The starting design was a helical minibinder of 70 residues, placed against 8-oxo-dGTP diphosphatase from Planctomycetota (possibly a single domain of the enzyme). All structures and binding outcomes described here were predicted computationally, and none was measured.

Target sequence: MSLPDLSRVTRVAVAIVEADGAYLVGVRGPDGPLPGYHEFPGGKLNHDERPNDGAVRECLEETGLDVLPVERVYECTHDYPHGRVELTFVLCRPAVAGRPAALGRFEWRLRRELGELKFPEANAPVVALLQSRP

Starting binder sequence: SAERRRRRALRPLLAEWLRQPPGFDPAGFFEYARRLREAARRSPSSALDRALASMDDDDILSSIATNQPQ

The two are predicted to dock like this:
């Protein structure tokens, strides 16, 4: 077993944007990893950046939407030989009413539709949680 | 942004990596990406080279964690 570098912790925030029973998800194109998979907006946190702030920032950058954080709905950790990744999933709502149009490949999908979509493994527990909520 | 450019540089590399046996291999991809970063740092002539040269290990690890197939 290799000796993992436990001094390196990478933090990622993911924006779970909800409006009127739908979620903002993007579909991956043919040229990237996991083509045809869906994903939530998100990315690596800056040094000392809070997860809520990072989720909002990444959402704006990737989708053009201003959102307000509501709560952290799930957190998980993945350990690799070269370091640890901590992911925080932040429930958000659009700053304006309704389902604003998003940039790029992001679209609104109903809660019941999420189970028909493929997501990277890190997202699977969150999708299950979203579908179990009333 | 610079982080967005780094992600764009890593995406096609990881896509190609995942298509090859054994598929999802985080340690192998991490070392591969670091080697490309080092080569780019020696000869940064394109926007792609500059993006690769500027990657840190956090960029690589976050890309691995968010692109694992089910």
């Amino acid at each position: 077993m290799s000796l993992p570098d436990l001094s390196r912790v990478t933090r990622v925030a993911v924006a779970i944007v909800e409006a009127d029973g739908a979620y903002l998800v993007g579909v991956r194109g043919p040229d990237g990893p996991l083509p045809g998979y869906h994903e939530f907006p998100g990315g690596k946190l800056n040094h000392d950046e809070r997860p809520n702030d990072g989720a909002v920032r990444e959402c704006l950058e990737e989708t053009g939407l201003d959102v307000l954080p509501v709560e952290r709905v799930y957190e998980c950790t993945h350990d690799y030989p070269h370091g640890r990744v901590e992911l925080t999933f932040v429930l958000c709502r659009p700053a304006v009413a309704g389902r604003p149009a998003a940039l790029g490949r992001f679209e609104w999908r109903l809660r019941r539709e999420l189970g028909e979509l493929k997501f990277p493994e890190a997202n699977a527990p969150v999708v299950a949680l979203l579908q179990s909520r009333p | 942004s610079a982080e967005r450019r780094r992600r764009r540089a890593l995406r096609p590399l990881l896509a190609e990596w995942l298509r090859q046996p054994p598929g999802f291999d985080p340690a192998g991809f991490f070392e591969y990406a670091r080697r490309l970063r080092e080569a780019a740092r020696r000869s940064p002539s394109s926007a792609l080279d500059r993006a690769l040269a500027s990657m840190d290990d956090d960029d690589i690890l976050s890309s691995i964690a968010t692109n694992q197939p089910q």

The binder's first helix lay across the target's G32–P33 loop, and its second met target Y80 and H82. An acidic stretch, binder D56 to D59, paired with target R8 and K44, while L61, I64 and A65 in the fourth helix gathered around target Y80. The binder's tail formed hydrogen bonds with target R28, F119 and E121.

The first variant carried P12R, in helix 1, and was a better predicted binder than the start. Neither side chain touched the target consistently, but neighbouring binder R11 gained a salt bridge with target E39, while also nearing the positive R28. Removing a proline may have regularised the helix. This became the best design so far.

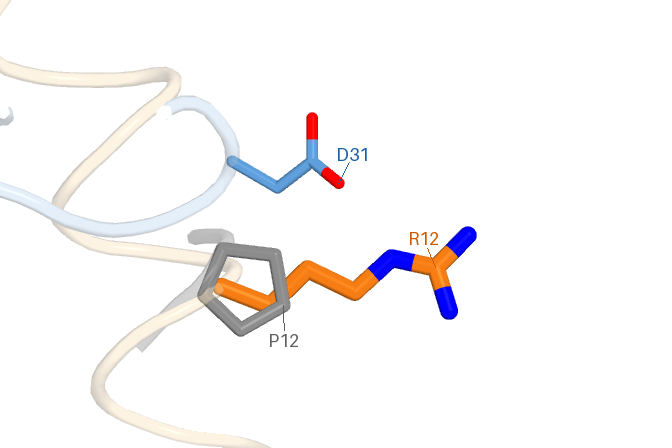
P12R near target D31, with the old side chain in gray, the new one in orange and target residues in blue. In every panel, a dashed line is a polar contact in that particular model; the text goes by what most predictions agree on, which may be fewer bonds.

Combining D58H, D59M, A65L and Q68K gave a far poorer predicted binder, which could not be placed reliably. The two aspartates had formed salt bridges with target R8 and K44, A65 had rested against Y80 and V85, and Q68 had hydrogen-bonded to E121. Lost charge pairing may have contributed, but no replacement could be singled out.

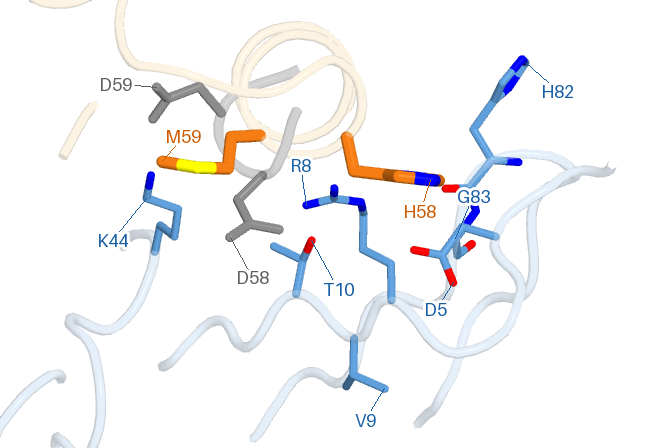
D58H and D59M laid onto the earlier pose, with target residues including R8, T10 and K44.

The tail replacement N67D was far inferior by the score. The asparagine had hydrogen-bonded to target R28 and leaned on P33. With aspartate, similar in shape but charged, the binding mode became uncertain, suggesting that the site suited a neutral amide better.

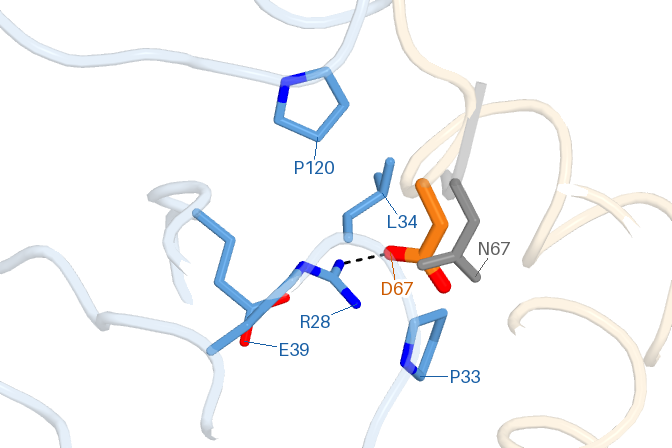
N67D with target R28, P33, L34, E39 and P120.

A variant with E3D, R7K, L61M and I64L was superior by the score. In helix 1, D3 only grazed the target, and K7 kept the bonds to the target's G42 backbone and E62 but not to E58. In helix 4, L64 stayed against target Y80, while M61 retained Y80, H82 and G83 and exchanged R8 for T10 and V85. Binder F24 and A27 also gained contact with target Y80 and P81, respectively. Flexible methionine may have fitted this surface better, although its effect was not isolated. All four replacements were carried forward in the best design so far.

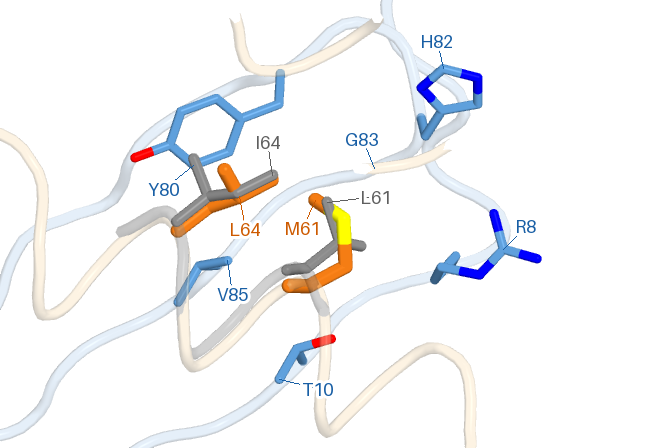
L61M and I64L with target R8, T10, Y80, H82, G83 and V85.

Together, G23E, M61D, S62A and N67D produced a much poorer predicted binder. The binder shifted, D61 kept none of the methionine's contacts, and D67 lost its hold on target R28 and lay near the acidic E39. Positions 23 and 62 had contributed little contact before and made no lasting contact afterwards. A charge at the largely nonpolar site of M61 was one plausible cause.

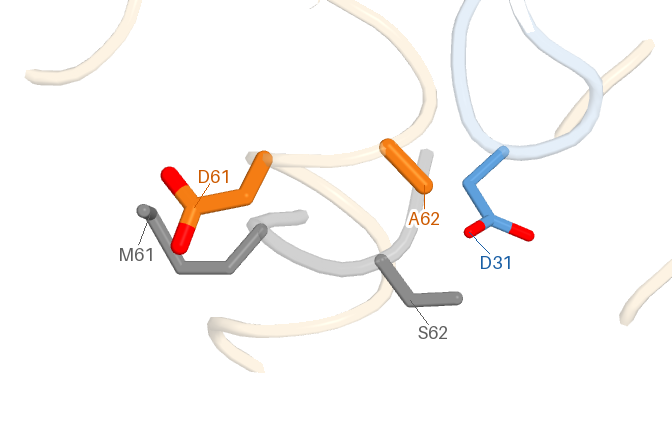
M61D and S62A, with the old binder laid onto the new pose and target D31 drawn.

N67D alone, now made in the best design so far, was again inferior by the score, though less severely. The aspartate formed a salt bridge with target R28 and stayed against P33, but it also sat near E39. Repulsion from that glutamate may have outweighed the new pairing.

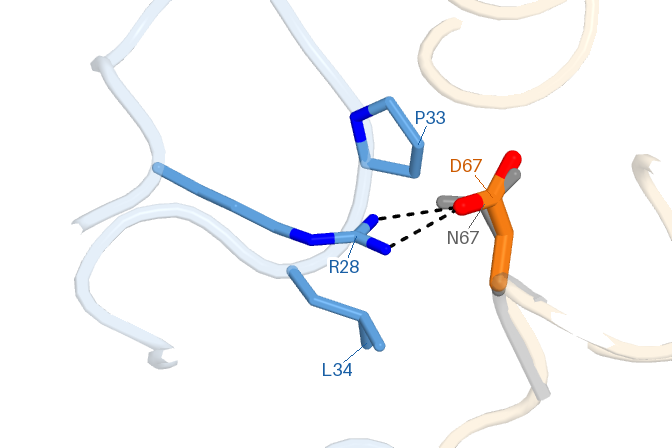
N67D with target R28, P33 and L34.

With A65V in helix 4, the score was essentially unchanged. Alanine had touched only target V85, whereas valine also reached H78, Y80 and L87. The pocket accepted a slightly larger side chain without evident benefit, and alanine was retained.

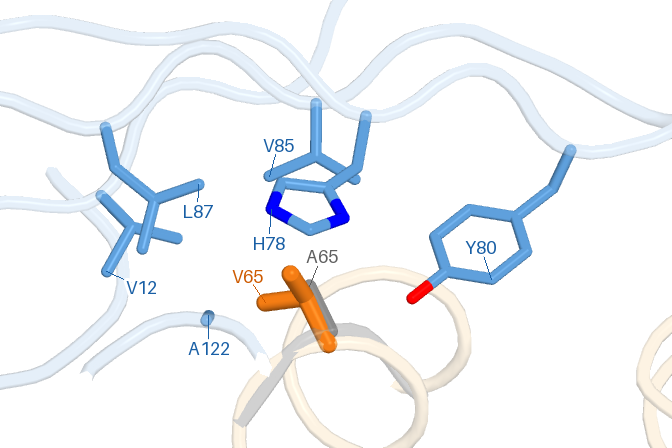
A65V with target residues including H78, Y80, V85 and L87.

T66L, also in helix 4, yielded a comparable predicted binder and was not kept. Leucine added a nonpolar contact with target V12 and preserved the hydrogen bond to R28. That bond came from the binder's backbone, which may explain the tolerance.

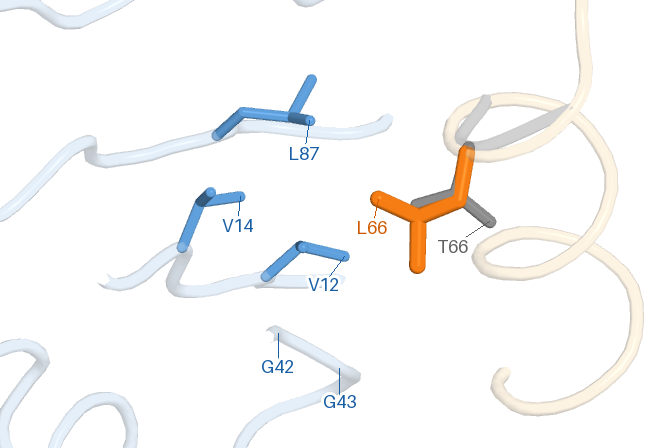
T66L with target V12, V14, G42, G43 and L87.

Restoring the original isoleucine through L64I made little difference to the score. Both isomers lay against target Y80, so their branching appeared unimportant, and I64L was probably not the main source of the earlier gain. Leucine stayed.

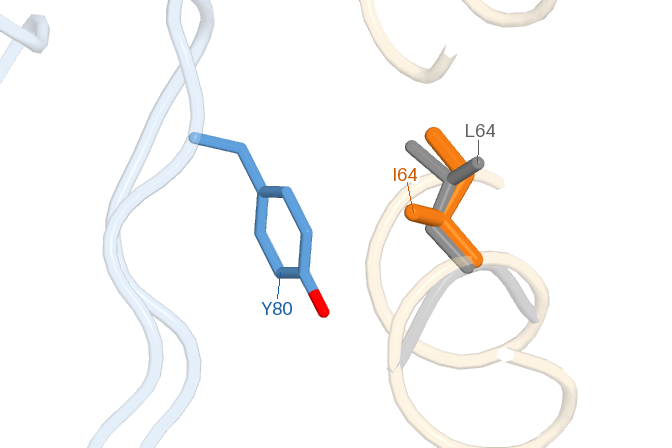
L64I beside target Y80.

The variant bearing R19E, F30L, E31K and Q68K was far inferior by the score and had no dependable placement. Binder R19 had only brushed target P30 and D31, but F30 and E31 had held H82, and Q68 had hydrogen-bonded to Y80 and E121. Lysine cannot accept hydrogen bonds through its side chain as glutamate and glutamine can, so two separate sites may have been disturbed.

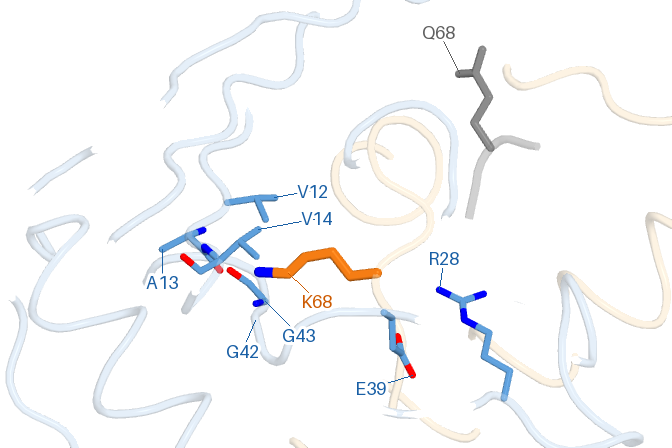
Q68K laid onto the earlier pose, with target residues including V12, R28 and E39.

R11M, A15R, A27S and E31Q likewise made a far poorer predicted binder, with an unresolved binding mode. Methionine could not reproduce the salt bridge from binder R11 to target E39, and arginine added bulk where A15 had fitted against G32 and P33. The other two replacements altered residues facing target P81 and H82. Their separate effects remained unknown.

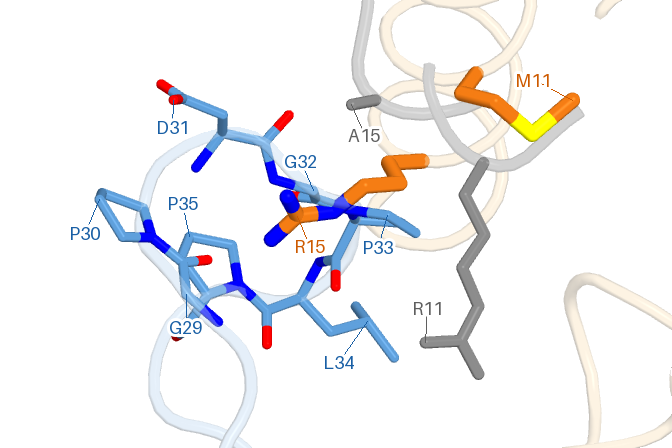
A15R and R11M laid onto the earlier pose, with target residues G29 to P35.

On its own, N67I was markedly inferior by the score. Isoleucine still touched target P33 but could not hydrogen-bond to R28. Elsewhere, binder F24 and Q68 lost interactions with target Y80, and A65 left V85. Alongside the aspartate results, this suggested that position 67 needed to be both polar and uncharged.

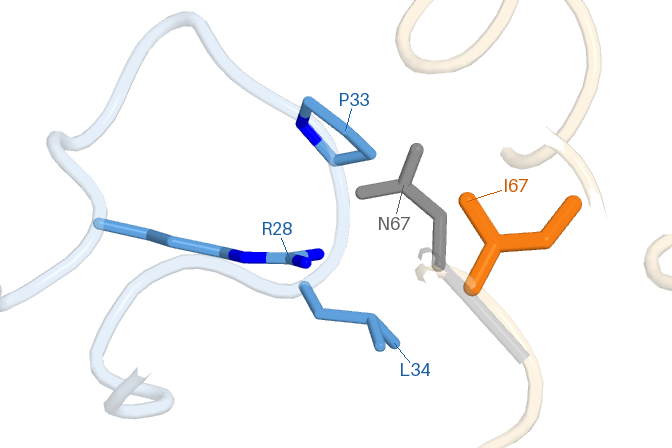
N67I with target R28, P33 and L34.

Shortening a helix 2 side chain by E31D left the score about level. Aspartate kept the hydrogen bond to target H82 while giving up the glutamate's packing against it, so that packing appeared dispensable. The replacement was not adopted.

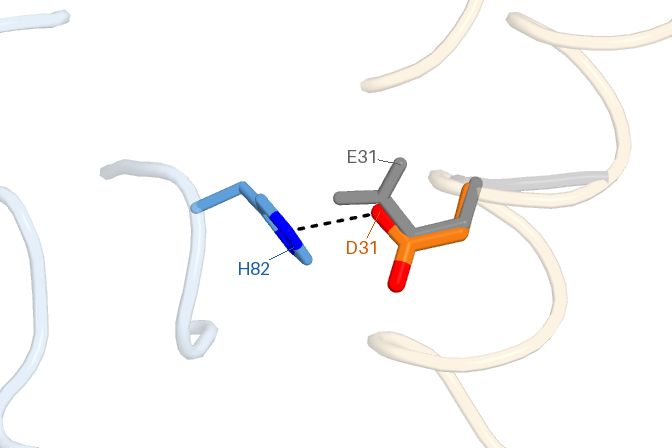
E31D beside target H82.

A much poorer predicted binder resulted from F30S, E31S, S62Y and P69Y, and its position on the target was uncertain. The serines removed most of the two side chains that had held target H82. The tyrosines added bulk where S62 had skimmed target T10, V12 and K44 and where P69 had met L34. Either lost contact or crowding could have been responsible.

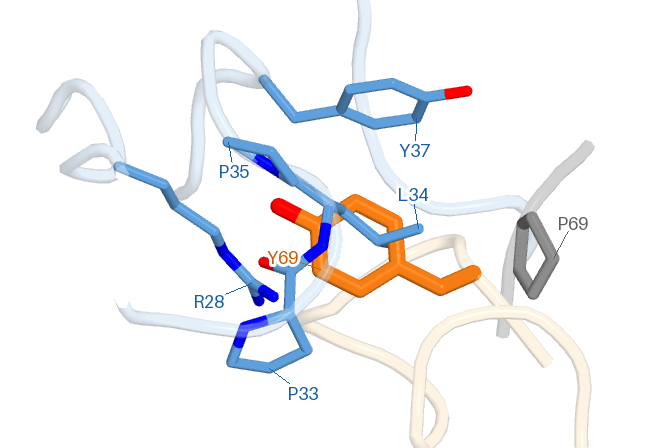
P69Y laid onto the earlier pose, with target R28, P33, L34, P35 and Y37.

The single replacement A65F was far inferior by the score. The alanine had sat against target V85, and with phenylalanine no trustworthy arrangement emerged. Since valine had been tolerated, the aromatic ring probably exceeded the space available.

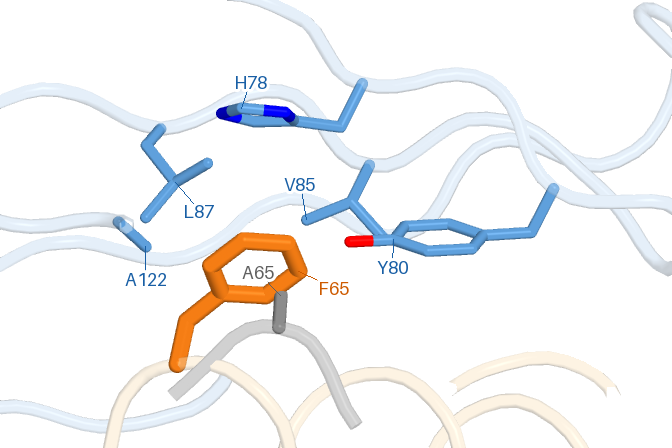
A65F with target H78, Y80, V85, L87 and A122.

S1D, R4K, D57A and M61G together gave a far poorer predicted binder that could not be positioned with confidence. Binder S1 and R4 had contacted target E61, which an aspartate might repel. D57A removed the charge paired with target R8. M61G removed a broadly engaged side chain and put glycine in a helix, a plausible but unisolated cause.

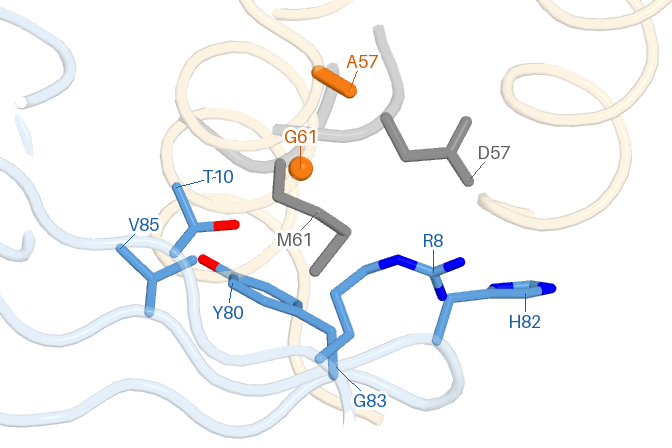
M61G and D57A laid onto the earlier pose, with target R8, T10, Y80, H82, G83 and V85.

By the score, D3S was roughly equivalent to the best design so far and was not retained. The aspartate had only grazed target N46 and R57, and serine made no persistent contact, consistent with a peripheral position.

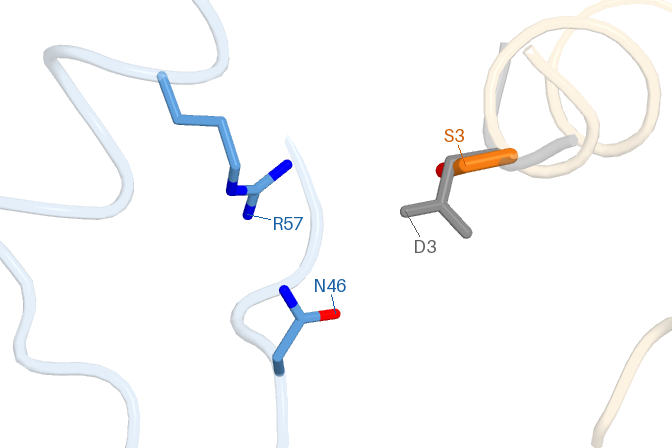
D3S with target N46 and R57.

The combination of R4L, A15V, F24L and A65V was inferior by the score. L4 and V15 kept their predecessors' contacts, and V65 reached target H78, V85 and L87. However, L24 no longer met target Y80, binder L18 left P33, and Q68 lost its side-chain hold on E121. Because A65V alone had been neutral, the decline probably involved the other replacements.

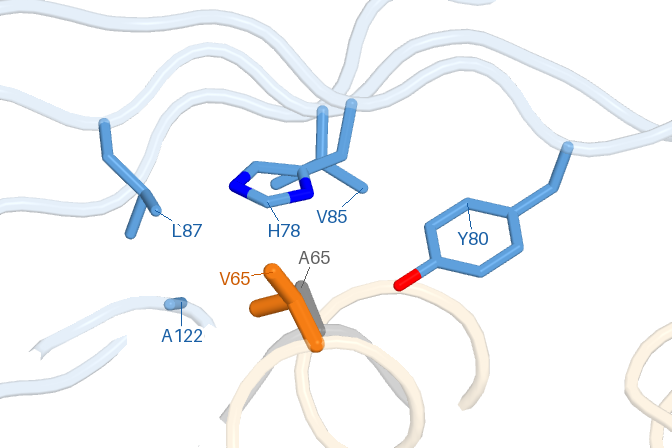
A65V with target H78, Y80, V85, L87 and A122.

With S1K, A15I, Q68N and P69L, the design was a much poorer predicted binder. K1 still bonded to target E61, through its backbone, and I15 remained against G32 and P33. The shorter N68 touched target P120 and E121 but lost the glutamine's hydrogen bonds, L69 left L34, and binder Q70 lost its bond to F119. A loosened tail may explain the decline, although the replacements were not separated.

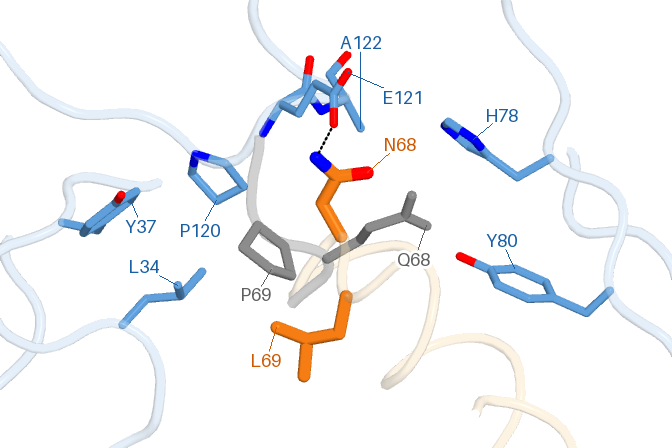
Q68N and P69L with target residues including L34, Y80, P120 and E121.

The best design overall carried P12R together with E3D, R7K, L61M and I64L. It was a better predicted binder than the start, and its interface was modelled with confidence.

Final binder sequence: SADRRRKRALRRLLAEWLRQPPGFDPAGFFEYARRLREAARRSPSSALDRALASMDDDDIMSSLATNQPQ

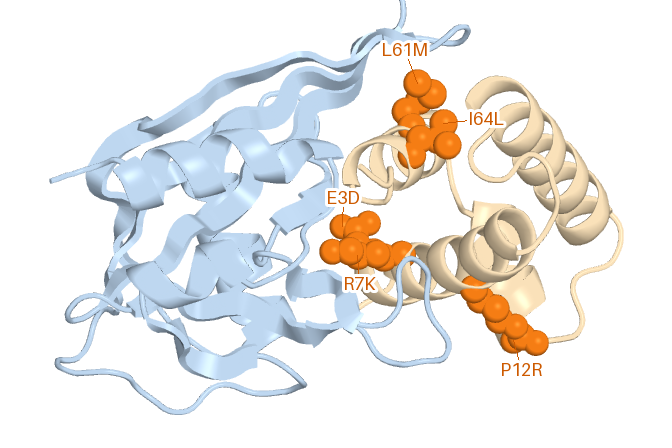
The final complex, with the target in pale blue, the binder in pale orange and side chains that differ from the start as orange spheres.

For this target, the predictions favored a nonpolar surface against Y80, H82 and V85, formed by methionine at binder position 61, leucine or isoleucine at 64, and a small residue at 65, where valine fitted and phenylalanine did not. Asparagine was favored at 67, facing target R28 and P33, over both an acidic and a hydrophobic side chain. Either glutamate or aspartate at 31 served target H82, and positions 3 and 66 tolerated the changes tried. Arginine was preferred to proline at 12, apparently for an indirect reason.

Less certain support, drawn from contacts and combined replacements, favored acidic residues at binder positions 56 to 59 opposite target R8 and K44, and basic residues at 7 and 11 opposite E62 and E39. It also favored alanine at 15 against the target's G32–P33 loop, phenylalanines at 24 and 30 against Y80 and H82, and glutamine at 68, followed by proline, to hold the tail on E121 and L34. The predictions argued most directly against a large side chain at 65 and the loss of the amide at 67, and more tentatively against charging or removing the side chain at 61.